# Minibinder designs against a RelE/StbE family toxin

The target was a type II toxin-antitoxin system mRNA interferase toxin of the RelE/StbE family, from the Microgenomates group.

Target sequence: MIRIKRAGEFDQLLDVIAKNDLEMFDLVNAKIKLFKKNPNDTRLDNHPLKRRMRGKWAFSITEDIRIVYIWQGEKRVRFLNIGPHSKVYSRAD

Starting binder sequence: MKYSAEEVLKILIDNIEIKPEEQQEKLIEYYLEKISKKVSKETFKKALKKVIKDYEKKEMSEDQKKAIKLLKKYLKKL

Computed backbone of the complex, before any changes:
Amino acid sequence: MIRIKRAGEFDQLLDVIAKNDLEMFDLVNAKIKLFKKNPNDTRLDNHPLKRRMRGKWAFSITEDIRIVYIWQGEKRVRFLNIGPHSKVYSRAD
Amino acid sequence: MKYSAEEVLKILIDNIEIKPEEQQEKLIEYYLEKISKKVSKETFKKALKKVIKDYEKKEMSEDQKKAIKLLKKYLKKL
């Protein structure tokens, strides 16, 4: 099972979600559990990112909401950011 | 607001362990205060008792056990 570390920015954004949108908070946690079990589950649309985001990966919470992360080992990841794909990718392009 | 007090507490407890340990108590207290402003004391007592009973009947993580302790502590003060 994959071990997850979390950046401060991810924790701050997750805290905002938890306080303001319990339905989204529940869904985020369900998708993270799925990711830990099998990151290749097709429901996650897990994929490597390109260009300025090269070296990073993303998977979907909803059609628009993504978690951006990096691999830090064979079964270790660090969650960096969460939000609409336009905002999590906008720093690159 | 869209959720009953019971539903809010259940969602919170089911998902508490994804939060960093140092933030868990604050999130629980945030929602306890929020509920206290929206429902009667009697409704809140009923929701707390039901959630505590429902979760104590099943296996809980250590973080869930801590959360249930906080609910029990709050209930005693109501």

All structures and binding outcomes reported here were computed, and none was measured.

Design 1. Y3H with K19F was compared with the starting binder, the first reference, and the predicted advantage lay heavily with the reference. Binder Tyr3 had packed on target Leu22, while binder Lys19, also in a loop, had lain against target Phe25 and formed a salt bridge with Asp15. The variant could not be placed reliably on the target, and the effects of the two swaps could not be separated.

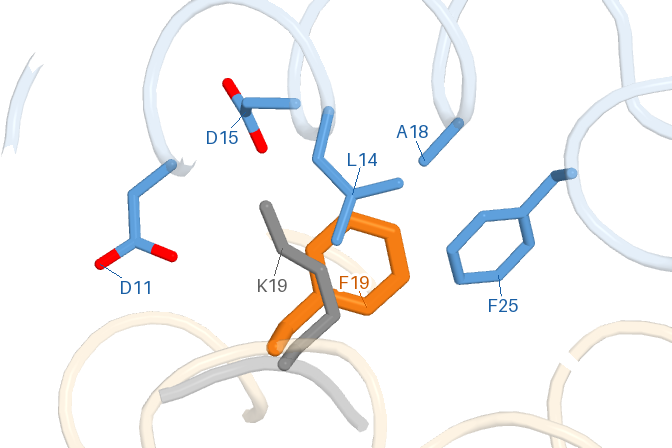
K19F overlaid on the earlier pose near target Asp15 and Phe25, with the old side chain gray, the new one orange and target residues blue. Throughout, dashed lines are the polar contacts of just the one model drawn; only those that persist from model to model count as bonds in the text.

Design 2. When I18V was examined, predicted binding was diminished. Ile18, in binder helix 1, had rested on target Leu14, Phe25, Asn29 and Ile32, and no dependable pose emerged with valine. Valine is one carbon smaller and may have filled this largely hydrophobic patch less completely.

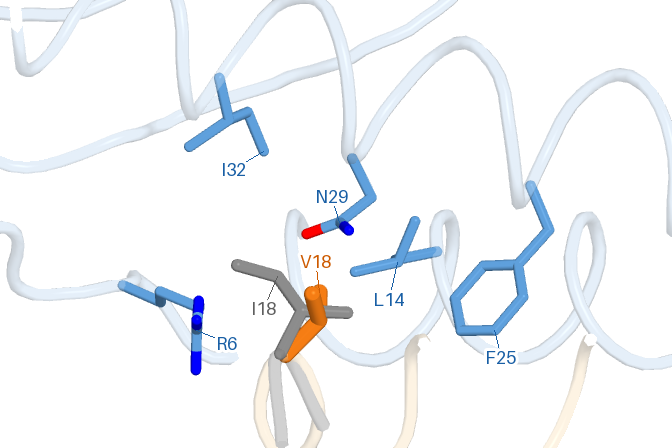
I18V with target Leu14, Phe25, Asn29 and Ile32.

Design 3. The variant carrying K19M and Y30F was assessed, and the computed verdict was beneficial. Binder Met19 gave up the salt bridge but still packed on target Asp15 and Phe25, and added Leu14. In helix 2, Phe30 lay against target Lys19 as the tyrosine had. Wider nonpolar contact may have compensated for the lost charge pair, although neither swap was tested alone. Both entered the reference.

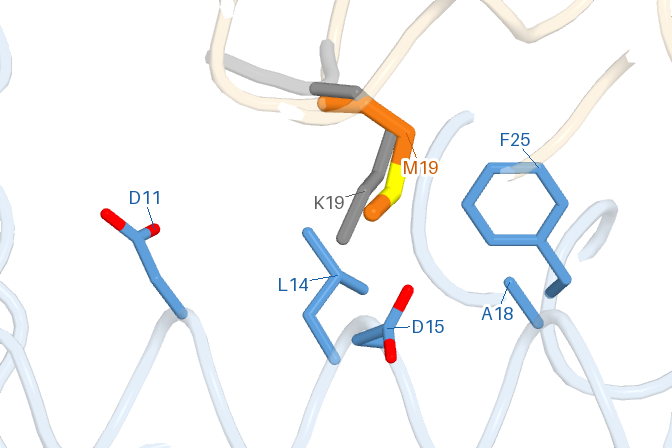
K19M with target Leu14, Asp15 and Phe25.

Design 4. With Y31I and I35V, the modelled grip on the target loosened sharply. Tyr31, in binder helix 2, had hydrogen-bonded to the backbone of target Ala18 and packed on Ala18, Lys19 and Leu22. Isoleucine, which has no side-chain donor, only grazed Ala18 and Lys19. Binder position 35 made no lasting contact in either form, so losing the tyrosine was the likelier cause.

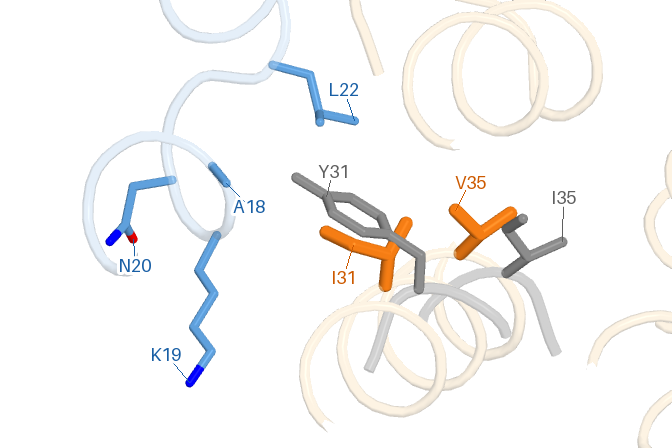
Y31I and I35V with target Ala18, Lys19 and Leu22.

Design 5. L27R amounted to a large downgrade in predicted binding. Leu27, in binder helix 2, had sat against target Ala18, Lys19 and Phe25, and the arginine variant had no reliable pose. A long, positively charged side chain was probably ill suited to nonpolar packing beside a lysine.

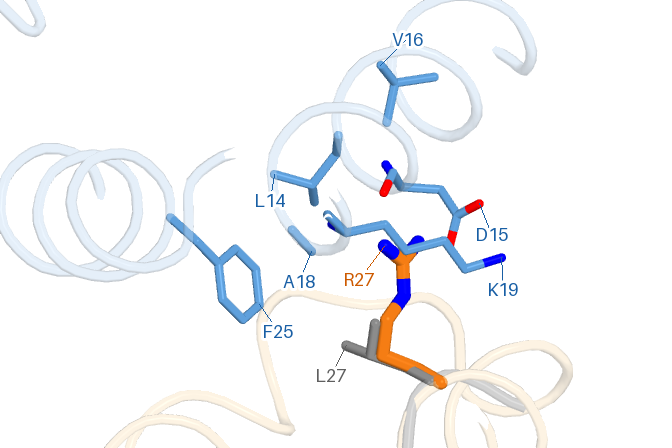
L27R overlaid on the earlier pose, with target Ala18, Lys19 and Phe25.

Design 6. Q23L with F44L was set against the reference, and the predicted advantage went to the variant. In binder helix 2, Gln23 had only brushed target Asp11 and Asp15, whereas Leu23 packed on Asp15. Position 44, in helix 3, had no persistent target contact before or after. The added packing offered a plausible explanation, but an indirect effect of F44L could not be excluded. Both swaps were carried forward.

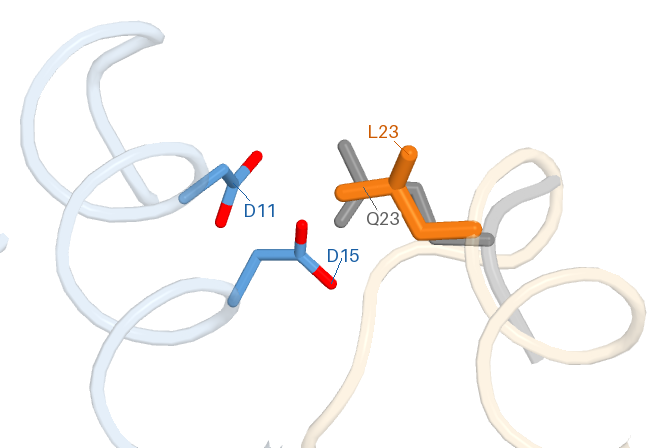
Q23L with target Asp11 and Asp15.

Design 7. L27Q was examined next, and it greatly reduced computed binding. As with arginine, no trustworthy pose replaced the one in which binder Leu27 met target Ala18, Lys19 and Phe25. Since glutamine is neutral, charge alone could not account for both results, which suggested that this site needed a hydrophobic side chain.

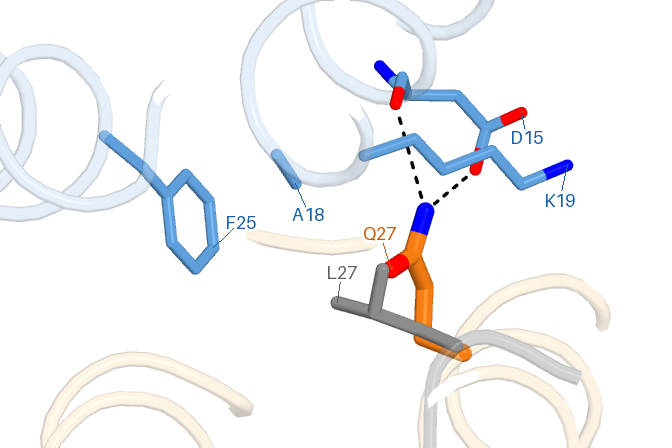
L27Q with target Ala18, Lys19 and Phe25.

Design 8. For Y3S, the predicted verdict was strongly detrimental. Tyr3, in the binder's N-terminal loop, had packed on target Glu23 in the reference, and the serine variant could not be positioned with confidence. Serine retained a hydroxyl, so the size and reach of the aromatic ring appeared to matter.

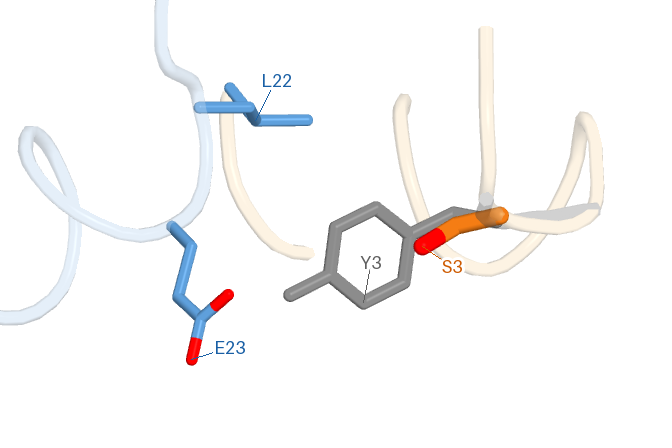
Y3S overlaid on the earlier pose, with target Leu22 and Glu23.

Design 9. With M19I and F30E, the computed hold on the target weakened greatly. Binder Ile19 kept target Leu14 and Phe25 but lost Asp15. Glu30 gained a salt bridge with target Lys19, yet binder Lys26 came close to that same positive charge. Binder Ile18 also lost its packing on target Val28, as did Leu27 on Phe25. The new salt bridge apparently did not offset these changes.

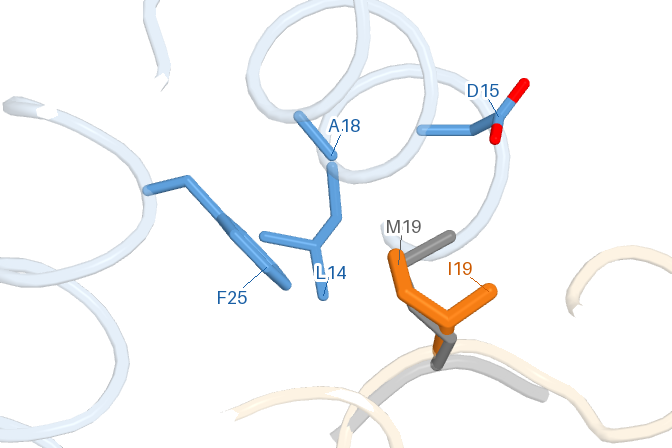
M19I with target Leu14, Asp15 and Phe25.

Design 10. M19Q with E59K represented a substantial downgrade in modelled binding. Where binder Met19 had packed on target Leu14, Asp15 and Phe25, glutamine made only glancing contact with Arg6, Leu14 and Phe25. The pose shifted, and binder Ile18 came away from Leu14. Loop position 59 had no sustained target contact, which pointed to the lost packing at position 19 without isolating it.

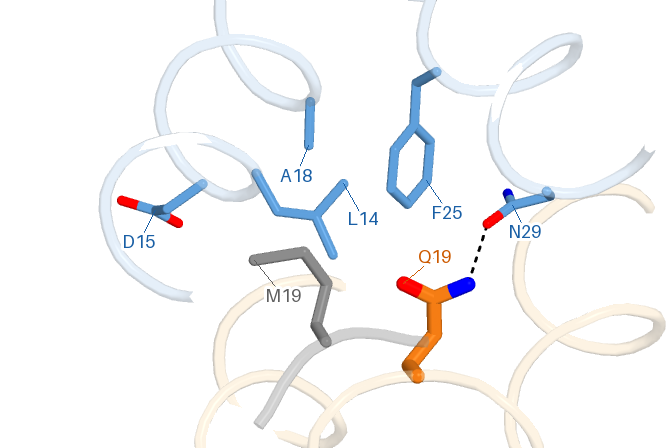
M19Q with target Leu14, Asp15 and Phe25.

Design 11. In the comparison of Y31W with the reference, predicted binding favored the variant. Binder Trp31 preserved the hydrogen bond to the backbone of target Ala18 and the packing on Lys19 and Leu22. Its packing on Ala18 lapsed, as did that of binder Ile18 on target Val28 and Ile32, so the contacts did not explain the gain. Unlike isoleucine, however, tryptophan shares tyrosine's combination of an aromatic surface and a donor. The swap was retained.

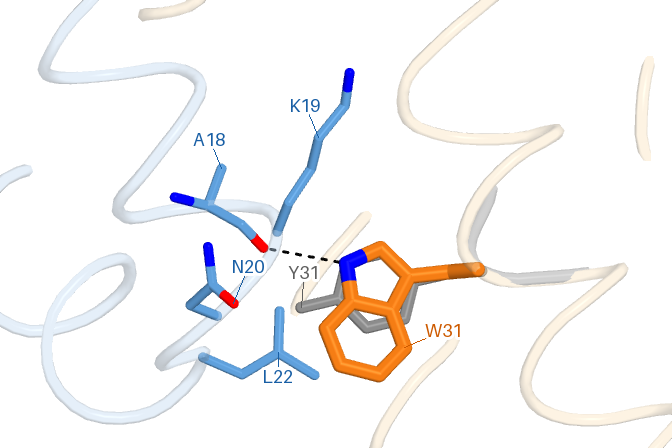
Y31W with target Ala18, Lys19 and Leu22.

Design 12. Y3V and F30L were examined together, and predicted binding was much diminished. Binder Tyr3 had by then been only lightly touching target Leu22 and Glu23, and valine grazed Glu23 alone. The neighboring binder Lys2 lost its salt bridge with Glu23, while Leu30 still packed on target Lys19. The result fitted the earlier sensitivity of position 3, but the removal of either ring could have contributed.

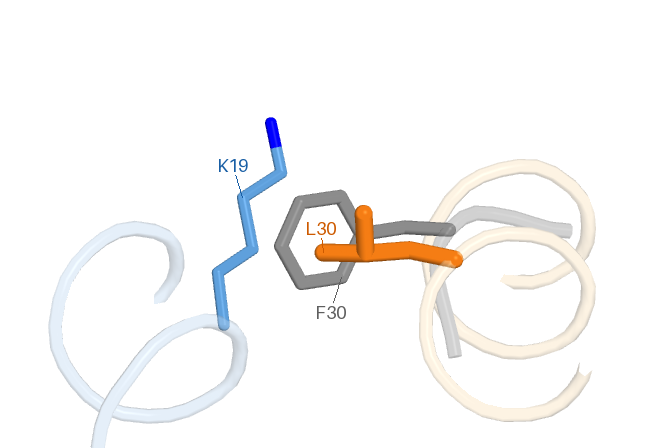
F30L with target Lys19.

Design 13. The L12A and L23I variant was judged highly detrimental to computed binding. In binder helix 1, Leu12 had made slight contact with target Leu22, which alanine did not maintain. Binder Ile23 scarcely reached target Asp15, where leucine had packed. Shortening one side chain and moving the branch point of the other may together have thinned the interface.

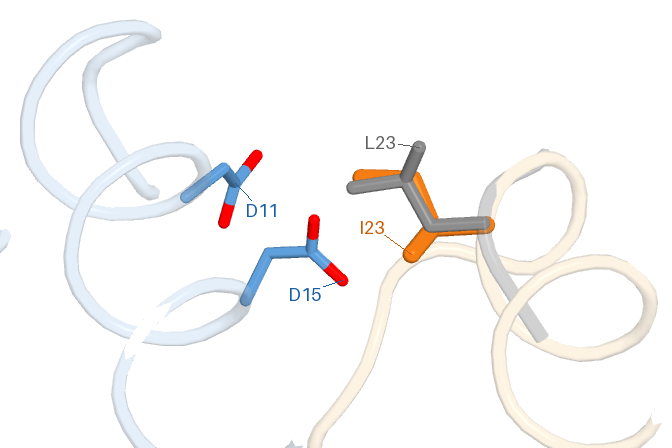
L23I with target Asp11 and Asp15.

Design 14. With I11T and I18V, the predicted grip loosened. In binder helix 1, Thr11 still packed on target Leu22. Val18 kept Leu14, Phe25 and Asn29, and its backbone gained a hydrogen bond to target Arg6, but the salt bridge between binder Lys2 and target Glu23 disappeared. Because I18V had been unfavorable alone, the effect of threonine remained uncertain.

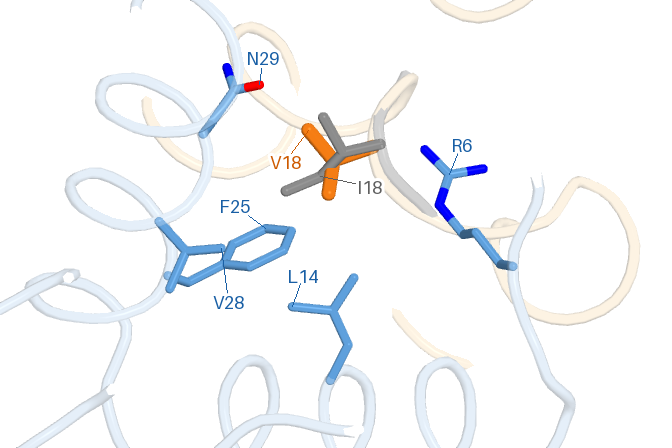
I18V with target Arg6, Leu14, Phe25 and Asn29.

Design 15. K2Q with D14P was a step down in modelled binding. Neutral glutamine in the binder's N-terminal loop lost the salt bridge that Lys2 had made with target Glu23. Binder Pro14 skimmed target Asn29 as aspartate had, but proline lacks a backbone NH and may have strained helix 1. Either swap could have been responsible.

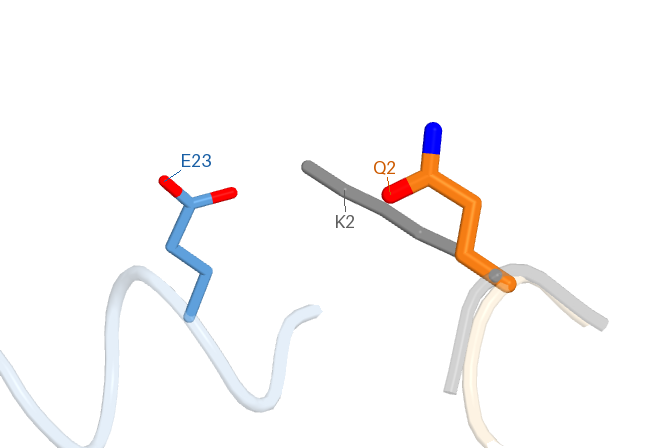
K2Q with target Glu23.

Design 16. D14N with I18V was weighed against the reference, and the reference held the predicted advantage. Binder Asn14 lost the aspartate's marginal contact with target Asn29, while Val18 met the same Leu14, Phe25 and Asn29 as isoleucine. These small changes explained little, although every design containing Val18 had fared worse, consistent with a preference for isoleucine's extra bulk.

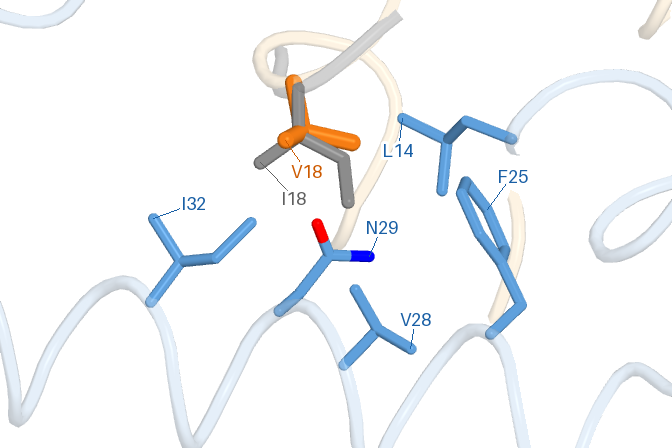
I18V with target Leu14, Phe25 and Asn29.

Design 17. I18F was examined with F30L, and computed binding fell steeply. Binder Phe18 left target Leu14 and Phe25 and lay against Asn29 and Lys33, with a backbone hydrogen bond to Arg6. Leu30 remained on target Lys19. The ring seemed not to fit where isoleucine had sat, though F30L had also been part of design 12 and may have shared the cost.

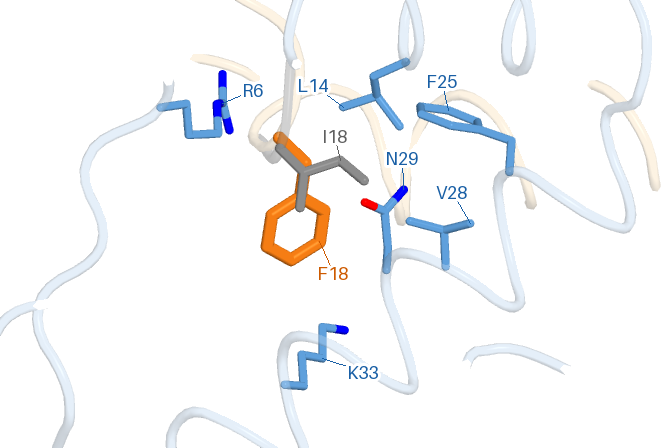
I18F with target Arg6, Leu14, Phe25, Asn29 and Lys33.

Design 18. On N15Y, the modelled verdict was severely detrimental. Asn15, in binder helix 1, had packed on target Phe25, Asp26 and Asn29 and hydrogen-bonded to the latter two. Tyrosine kept the packing and the bond to Asp26 but lost the bond to Asn29, and binder Leu27 no longer packed on Phe25. The compact amide, both a donor and an acceptor, probably suited these polar partners better.

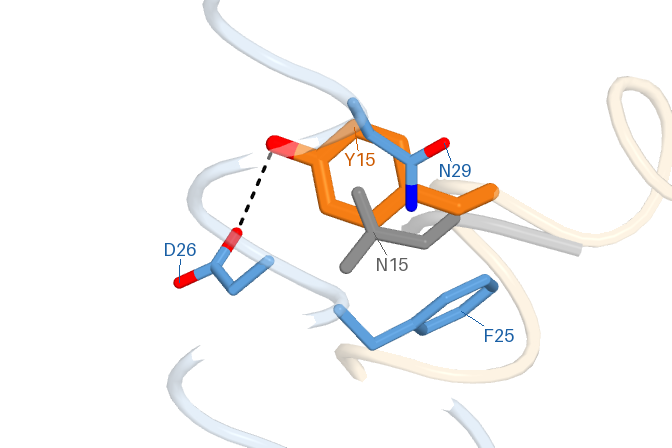
N15Y with target Phe25, Asp26 and Asn29.

Design 19. With M19E and P20L in the binder loop, the predicted grip tightened. Glu19 lost target Leu14 and Phe25 and packed on Asp15 despite their like charges, while Leu20 lay on Asp11 as proline had. Binder Tyr3 gained a hydrogen bond to target Glu23, and Ile18 gained packing on Val28 and a backbone hydrogen bond to Arg6. The local contacts did not explain the improvement, though replacing proline may have let the loop settle differently. Both swaps were kept.

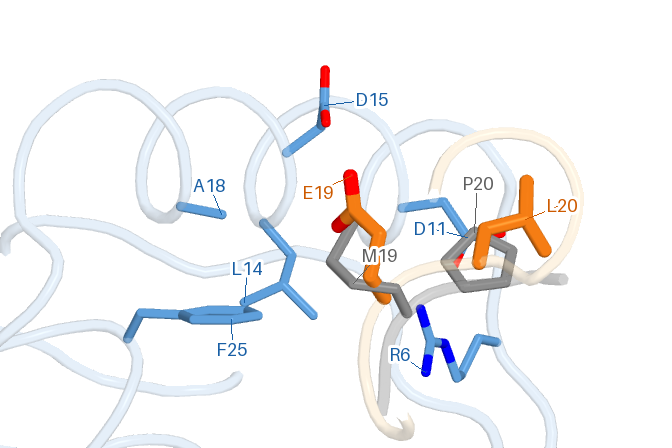
M19E and P20L with target Arg6, Asp11, Leu14, Asp15 and Phe25.

Design 19 was the best overall, with a confidently modelled interface and far better predicted binding than the starting binder. Relative to the start, it carried K19E, P20L, Q23L, Y30F, Y31W and F44L.

Final binder sequence: MKYSAEEVLKILIDNIEIELEELQEKLIEFWLEKISKKVSKETLKKALKKVIKDYEKKEMSEDQKKAIKLLKKYLKKL

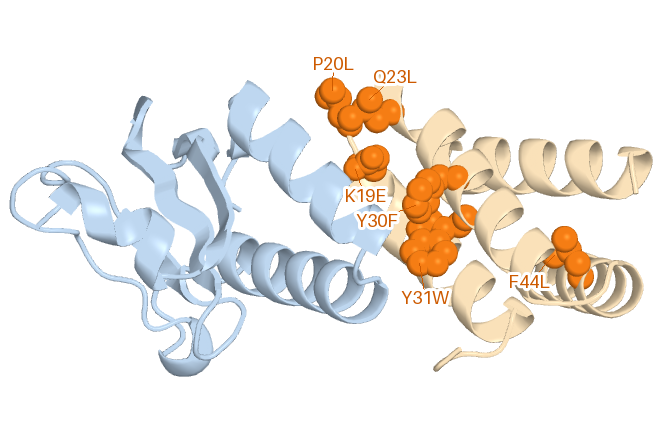
The final complex, with the target pale blue, the binder pale orange and side chains that differ from the start as orange spheres.

The predictions favored a binder that covered the target's helical surface around Leu14, Ala18, Leu22 and Phe25 with well-fitted nonpolar side chains and added specific hydrogen bonds. Single swaps gave the clearest support for five binder positions. These were isoleucine at 18 against target Leu14 and Phe25, leucine at 27 against Ala18, Lys19 and Phe25, asparagine at 15 bonding to Asp26 and Asn29, tyrosine at 3 beside Glu23, and an aromatic donor at 31, preferably tryptophan, bonding to the Ala18 backbone.

Paired swaps gave weaker support for binder Lys2 opposite target Glu23, Leu23 on Asp15 and Phe30 on Lys19, while binder Val8 and Ile11 covered target Leu22. Binder position 19 followed no simple rule of charge or hydrophobicity, and glutamate there was favored only in combination with Leu20.

The predictions argued against polar or charged residues at binder position 27, valine and probably phenylalanine at 18, a bulky ring at 15, and small side chains at 3 or, probably, 31. A new salt bridge or hydrogen bond did not ensure better computed binding, particularly when packing around target Phe25 was lost.